# Fitting a minibinder to cotton auxin-induced protein 15A

The binder covers a helical face of auxin-induced protein 15A from Gossypium, along with neighbouring loops and the edge of a strand. This surface mixes oily side chains with polar and charged ones. All structures and binding effects here come from computation, not experiment.

Target sequence: MSYDDEEGLPLDVPKGHFVVYVGENRSRYIVPISFLSRPEFQSLLHQAEEEFGFDHERGLTIPCEEVVFQSLTSMLR

Starting binder, 90 residues: RLLLRKAKKYAKKQKKKAAKLIKNEKDRKKFLRYFRRILFTLILVADEAEEEDEDEDEDELDDDLEELLKLIIKVINDFINNFLKKARAQ

Predicted structure:
Amino acid sequence: MSYDDEEGLPLDVPKGHFVVYVGENRSRYIVPISFLSRPEFQSLLHQAEEEFGFDHERGLTIPCEEVVFQSLTSMLR
Amino acid sequence: RLLLRKAKKYAKKQKKKAAKLIKNEKDRKKFLRYFRRILFTLILVADEAEEEDEDEDEDELDDDLEELLKLIIKVINDFINNFLKKARAQ
């Protein structure tokens, strides 16, 4: 039985945001739900679904590199 | 559970409406798959927000949950609009 408190960050996620984990290190990012409507972010979600399916226990894991994720999300702001 | 129920109801209605507007079968299947993914995430967000509520009045959303519902609705609308615009701009 594993613990759900392995983030190492404060447990508060602002309302209207959700957590994603990126890359081999599963670096934790908090993003607004507004990203879900953006086509660029949908590409990341598609990659995650192809790789991992719908896995509730691991959260939303995106298999792209962190620098790619950071570049793409900076464009969405 | 009121936030979750309202979000699911709105999402189901808009999914059906938008799917009728997408003529291309490949595009419609893509829409349905991507919509399911964002809805899954939106449901998780709504569920987490409602777990913090005291179970005193389940027939009413407080101001914070009402504002979250508005954000969820906006995401659904924006996704659909962006998808429809992209499907046309081929």
């Amino acid at each position: 039985m594993s613990y759900d408190d392995e983030e190492g960050l404060p447990l508060d996620v602002p309302k209207g945001h959700f957590v994603v984990y990126v890359g081999e290190n599963r670096s934790r990012y908090i993003v607004p739900i507004s990203f879900l409507s953006r086509p660029e972010f949908q590409s990341l979600l598609h990659q995650a679904e192809e790789e991992f399916g719908f896995d509730h226990e691991r959260g939303l894991t995106i298999p792209c590199e962190e620098v790619v994720f950071q570049s793409l999300t900076s464009m969405l702001r | 559970r009121l936030l979750l129920r309202k979000a699911k109801k709105y999402a189901k209605k808009q999914k059906k409406k938008a799917a009728k507007l997408i003529k291309n079968e490949k595009d419609r299947k893509k829409f349905l798959r991507y919509f399911r993914r964002i809805l899954f995430t939106l449901i998780l967000v709504a569920d987490e927000a409602e777990e913090e509520d005291e179970d005193e009045d389940e027939d009413e959303l407080d101001d914070d949950l009402e504002e979250l519902l508005k954000l969820i609705i906006k995401v659904i609308n924006d996704f659909i609009n962006n998808f429809l615009k992209k499907a046309r701009a081929q």

The binder meets the target through its helices 2 and 3. Every edit is to the binder, and each variant is compared with the parent sequence, the best design up to that point.

## Variant 1

Problem: What do Y34N and L42I in helix 2 do alongside N82R in helix 3?

Solution: They are predicted to impair binding severely, and no reliable pose emerges. In the parent sequence, Y34 lies against target H46, L42 covers target I33 and L36, and N82 hydrogen-bonds to the backbone of target S37. Reshaping the leucine or lengthening the hydrogen-bonding side chain could each spoil the fit.

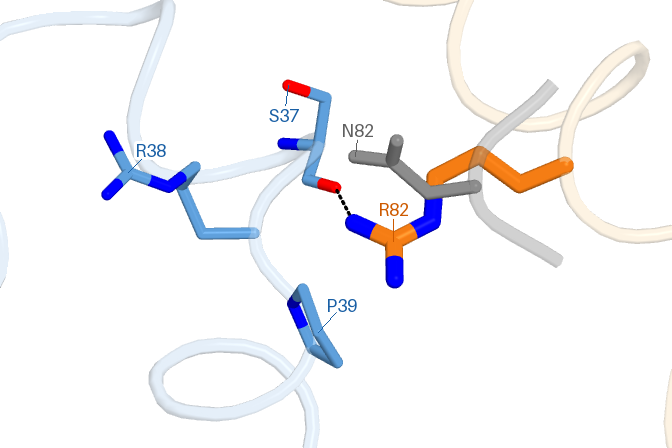
N82R near target S37, R38 and P39, with the old side chain gray, the new one orange and target residues blue. Only one of the repeated predictions is pictured each time, with dashes for its possible hydrogen bonds; a bond that most other predictions lack is treated as absent in the text.

## Variant 2

Problem: How does the binder respond to R36H, F40Q and V75I?

Solution: The result is a large predicted loss, with the binder's placement uncertain. Originally, R36 and F40 both rest on target F54, F40 also meets target H56, and V75 touches target I33. A shorter histidine and a polar glutamine may cover F54 poorly, though the edits cannot be separated.

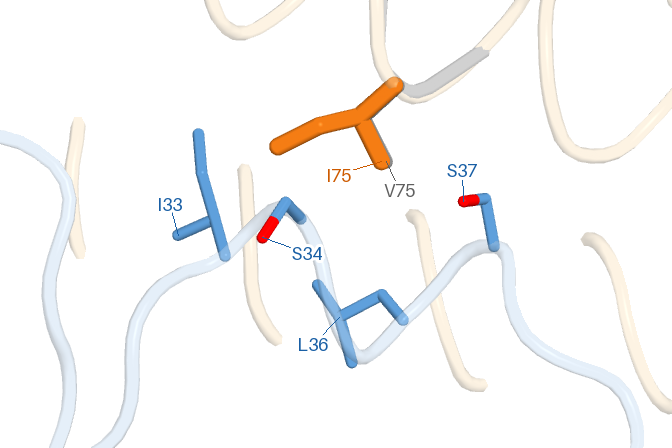
V75I, overlaid on the parent pose, near target I33, S34, L36 and S37.

## Variant 3

Problem: What follows from Y34A and E51A in helix 2 with V75T in helix 3?

Solution: This combination is predicted to improve binding and becomes the parent sequence. A34 gives up the tyrosine's contact with target H46 and only grazes target Q42, while binder R37 now reaches H46. T75 brushes target I33, S34, L36 and S37, where valine sat against I33. Position 51 has no lasting contact either way. Removing the ring may make room for R37, but no edit earns individual credit.

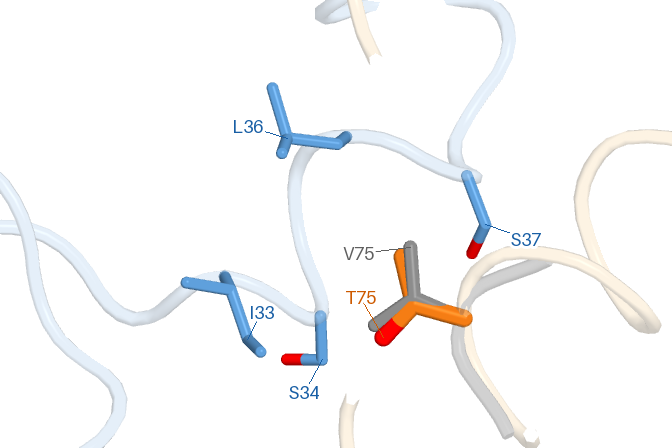
V75T beside target I33, S34, L36 and S37.

## Variant 4

Problem: What is the effect of I38S alone, in helix 2?

Solution: It is predicted to weaken binding sharply, leaving no trustworthy pose. I38 rests against target L36, and small, polar serine probably offers that leucine too little hydrocarbon surface.

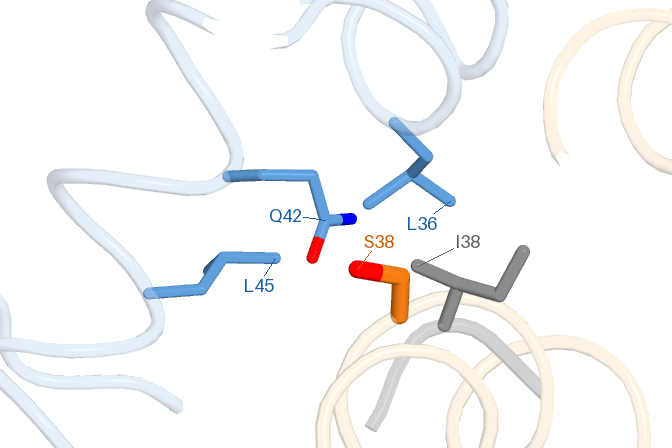
I38S, overlaid on the parent pose, near target L36, Q42 and L45.

## Variant 5

Problem: How do V45Y, A49W and D78L fare together?

Solution: They bring a heavy predicted loss, and the complex cannot be modelled with confidence. V45 fits against target F18 and I33, A49 lies on target K15, and D78 skims target S37. Two large rings replacing small side chains in helix 2 plausibly hold the proteins apart.

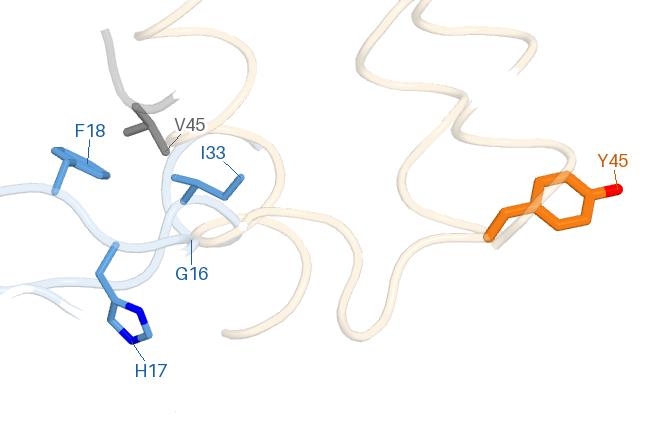
V45Y, overlaid on the parent pose, near target G16, H17, F18 and I33.

## Variant 6

Problem: What happens when I38S is joined by L65E and L68S in helix 3?

Solution: The set is predicted to impair binding greatly, with no dependable pose. In the parent sequence, L65 lightly touches target K15, and L68 target G16 and I33. Since I38S, which shrinks the side chain on target L36, gives a large predicted loss alone, little can be learned about the leucines.

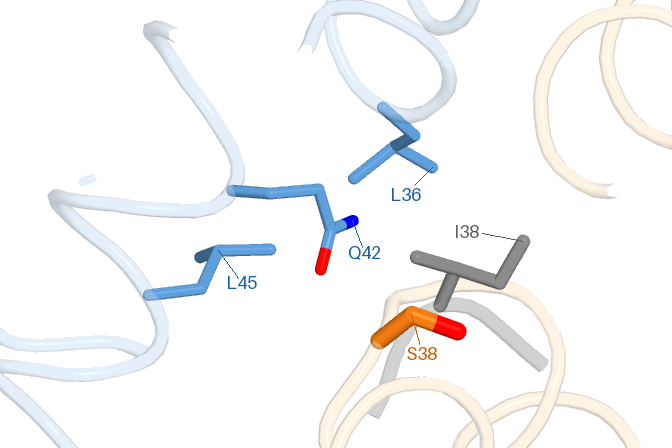
I38S, superimposed on the parent pose, beside target L36, Q42 and L45.

## Variant 7

Problem: Where do A34Q, F79Y and N82D take the design?

Solution: They are predicted to weaken binding. Q34 adds only glancing contacts with target H46 and E49, and Y79 keeps the phenylalanine's partners, target S37 and Q42. D82 loses the hydrogen bond to the target S37 backbone, perhaps because aspartate lacks asparagine's donor group. Binder R36 also loses its salt bridge to target E49, and R37 its packing there.

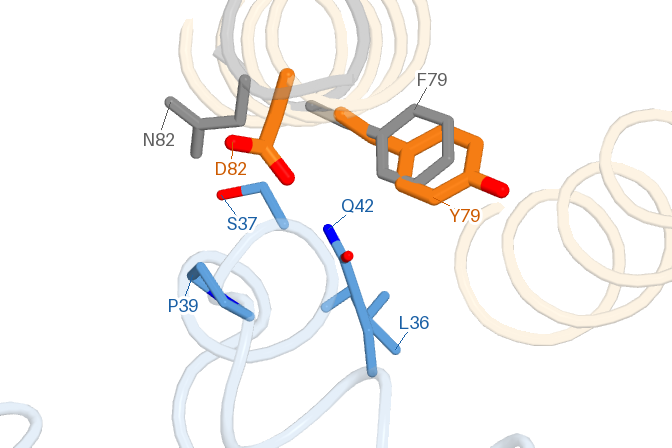
F79Y and N82D near target L36, S37, P39 and Q42.

## Variant 8

Problem: What comes of T41I, A49L and E52Q, all in helix 2?

Solution: A large predicted loss follows, and the pose is doubtful. Before the edits, T41 sits on target F18 and L36, A49 meets target K15, and E52 grazes target P10 and K15. Added bulk or lost negative charge beside that lysine could be responsible.

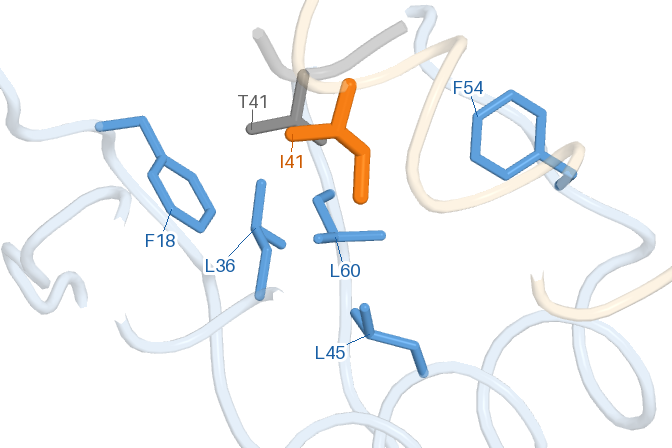
T41I among target F18, L36, L45, F54 and L60.

## Variant 9

Problem: What does I38T do by itself?

Solution: It is predicted to strengthen binding and is carried into the parent sequence. T38 keeps the contact with target L36 and adds a hydrogen bond to target Q42. Binder R37 gains hydrogen bonds to Q42's side chain and backbone while giving up packing on target E49, and V45 now meets target G16. Threonine seems to suit this boundary between oily and polar surface: it has serine's hydroxyl, plus a methyl group for the leucine.

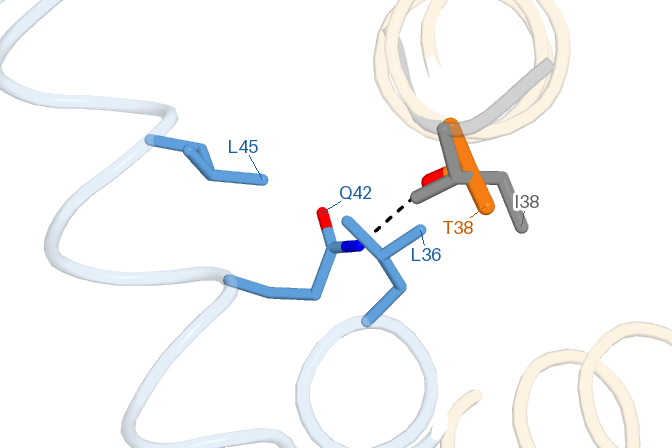
I38T beside target L36, Q42 and L45.

## Variant 10

Problem: How does F79D, in helix 3, affect the complex?

Solution: This edit is predicted to impair binding drastically, and no convincing pose remains. F79 spreads its ring over target S37 and Q42. Although both are polar, a short, charged aspartate apparently cannot replace that broad contact.

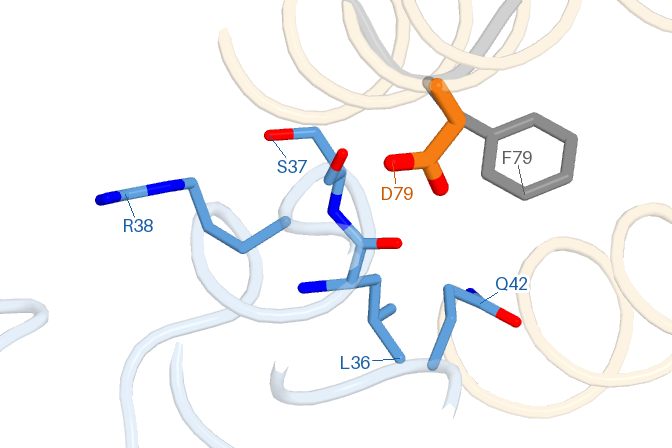
F79D, overlaid on the parent pose, near target L36, S37, R38 and Q42.

## Variant 11

Problem: What results from L42I, D64F and I72Q?

Solution: They produce a steep predicted loss, with no secure placement. L42 normally covers target I33 and L36, D64 lies against target K15, and I72 just reaches target I33. Both variants containing L42I fare badly, but neither isolates it, and this one also removes an acid beside the lysine.

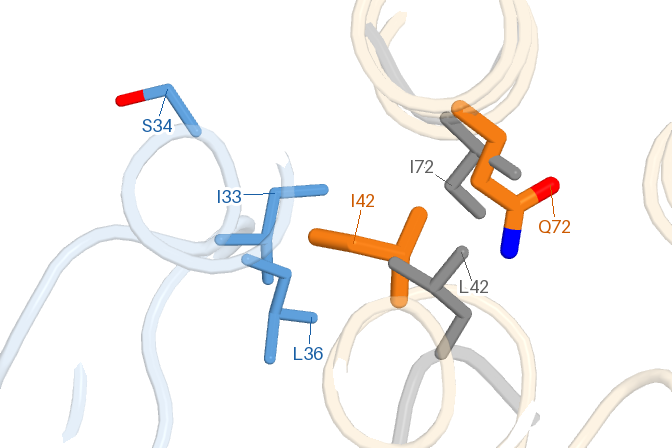
L42I and I72Q, overlaid on the parent pose, near target I33, S34 and L36.

## Variant 12

Problem: What is the combined effect of A34I, L71Y and F79L?

Solution: The three are predicted to weaken binding greatly. Yet I34 sits more fully on target Q42, Y71 extends from target I33 to G16 and S34, and L79 retains target S37 and Q42. Binder V45 loses target G16, possibly displaced by the tyrosine's bulk, but the contacts do not explain so large a drop.

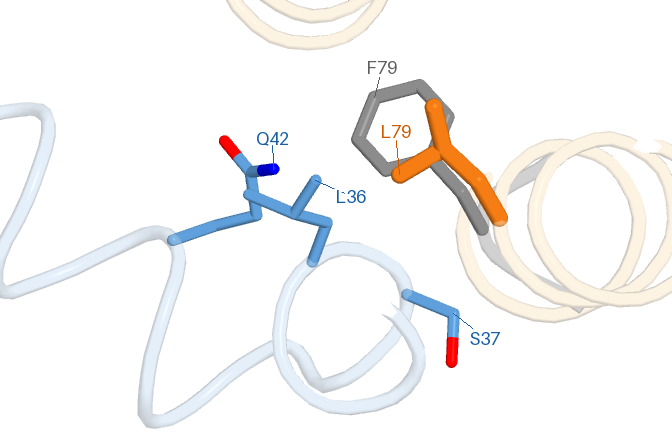
F79L beside target L36, S37 and Q42.

## Variant 13

Problem: What does the single edit D64S do in helix 3?

Solution: It causes a large predicted loss. Aspartate lies against target K15, whereas serine only brushes K15 and G16. The smaller contact and the missing negative charge near the lysine are both likely contributors.

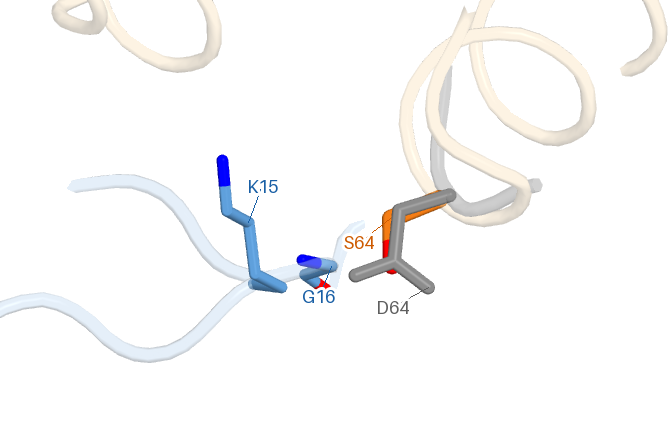
D64S near target K15 and G16, with the old binder overlaid on the new pose.

## Variant 14

Problem: How does R33K, in helix 2, compare with the parent sequence?

Solution: Predicted binding is about the same, and the edit is not kept. Lysine still lies against target E49, but the salt bridge moves from E49 to target E50. With two acids nearby, either long, positive side chain seems able to find a partner.

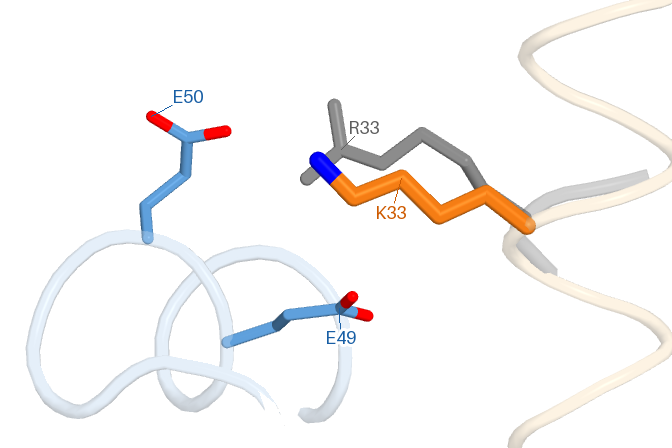
R33K beside target E49 and E50.

## Variant 15

Problem: What difference does V45I make in helix 2?

Solution: It is predicted to impair binding. Isoleucine keeps target I33 but trades target G16 for F18. Binder T75 gains contact with target L36, while A49 loses target K15. Even one extra carbon may nudge the helix away from the target's K15–G16 loop.

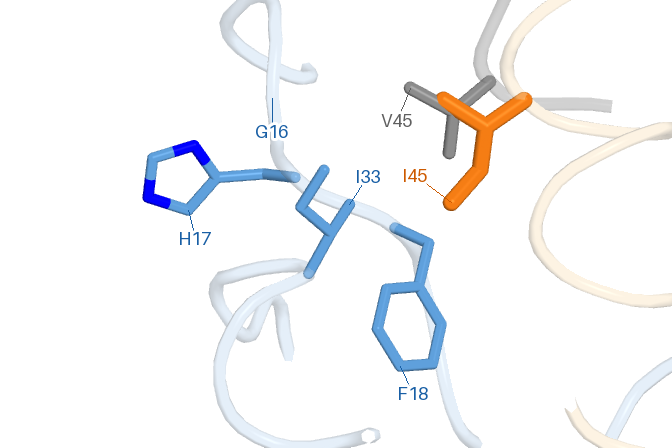
V45I near target G16, H17, F18 and I33.

## Variant 16

Problem: What do F40R, T41I and I73E do together?

Solution: They leave predicted binding essentially unchanged, so the parent sequence stands. R40 keeps target F54, loses target H56 and forms a salt bridge with target D55. I41 adds target L45 to F18 and L36, while position 73 stays out of steady contact. Gains and losses may cancel. The tolerance of T41I here points toward A49L or E52Q in variant 8, although the parent sequence differs.

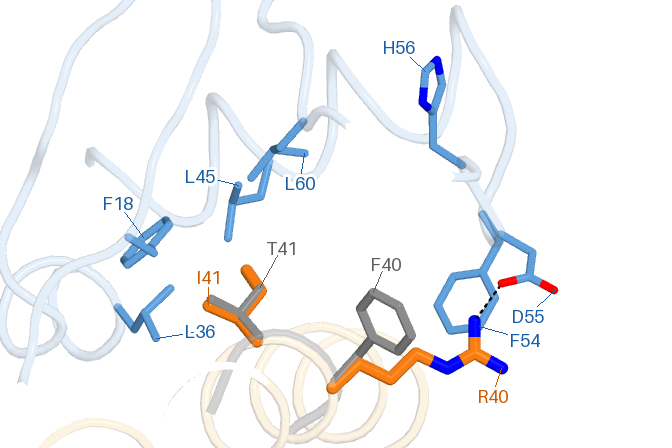
T41I and F40R near target F18, L36, L45, F54, D55 and H56.

## Variant 17

Problem: What is the outcome of L71F alone, in helix 3?

Solution: A major predicted loss results, without a credible pose. L71 fits against target I33, and a rigid ring may be too bulky there. That reading also fits variant 12, which carries tyrosine at this position.

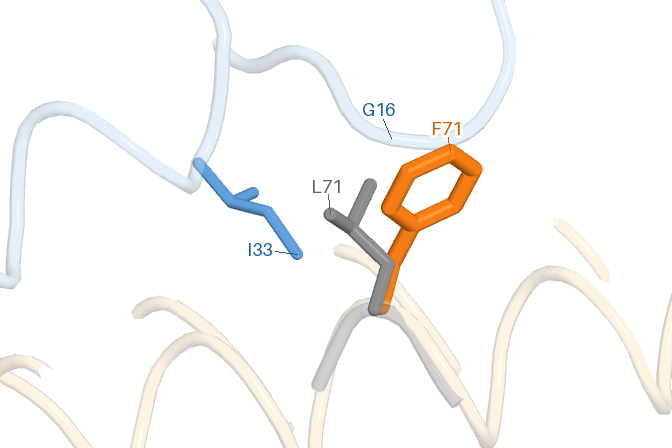
L71F, overlaid on the parent pose, near target G16 and I33.

## Variant 18

Problem: How do R37E, F79H and N82D play out?

Solution: They are predicted to weaken binding severely, leaving the pose unresolved. R37 hydrogen-bonds to target Q42, lies along L45, H46 and F54, and forms a salt bridge with E49. Glutamate would probably repel that acid. However, the contacts of F79 and N82 around target S37 are also at stake, so the cause may be shared.

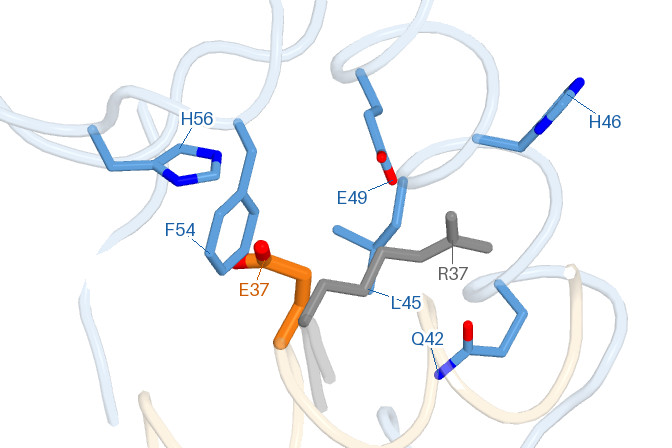
R37E, overlaid on the parent pose, near target Q42, L45, H46, E49 and F54.

## Variant 19

Problem: What happens with L42F, E52L and D64N?

Solution: The predicted loss is large, and the binder cannot be placed reliably. E52 forms a salt bridge with target K15 and D64 lies against it, so the variant removes two acids from around one lysine. Phenylalanine may also crowd target I33 and L36, where L42 sits.

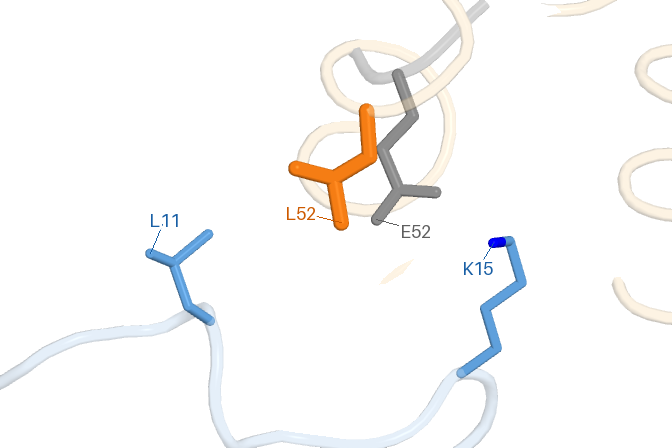
E52L, overlaid on the parent pose, near target L11 and K15.

## What does this target want from a binder?

The best design overall is variant 9, carrying Y34A, I38T, E51A and V75T. It is predicted to bind far better than the starting binder, and its interface is modelled with confidence.

Final sequence: RLLLRKAKKYAKKQKKKAAKLIKNEKDRKKFLRAFRRTLFTLILVADEAEAEDEDEDEDELDDDLEELLKLIIKTINDFINNFLKKARAQ

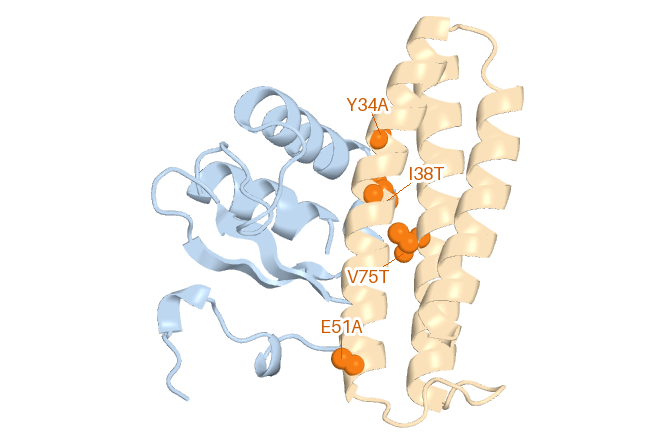
The final complex, with the target pale blue, the binder pale orange and side chains that differ from the start as orange spheres.

Over the target's oily patch of F18, I33 and L36, the predictions favor modestly sized side chains: binder L42, V45 and L71, with threonine or possibly isoleucine at 41. At binder position 38 they favor threonine, which both touches target L36 and hydrogen-bonds to target Q42.

Around this patch, they favor complementary charges. Binder R33, R36 and R37 pair with target E49, with lysine an acceptable substitute at 33. Binder E52 and D64 flank target K15, alongside a small A49. Binder F40 covers target F54 and H56, F79 covers target S37 and Q42, and N82 hydrogen-bonds to the target S37 backbone.

Single edits argue against serine at binder positions 38 and 64, extra bulk at 45, an aromatic ring at 71 and aspartate at 79. Combined edits suggest, less firmly, that the predictions also disfavor altering L42, enlarging A49, reversing the charge of R37 or replacing N82.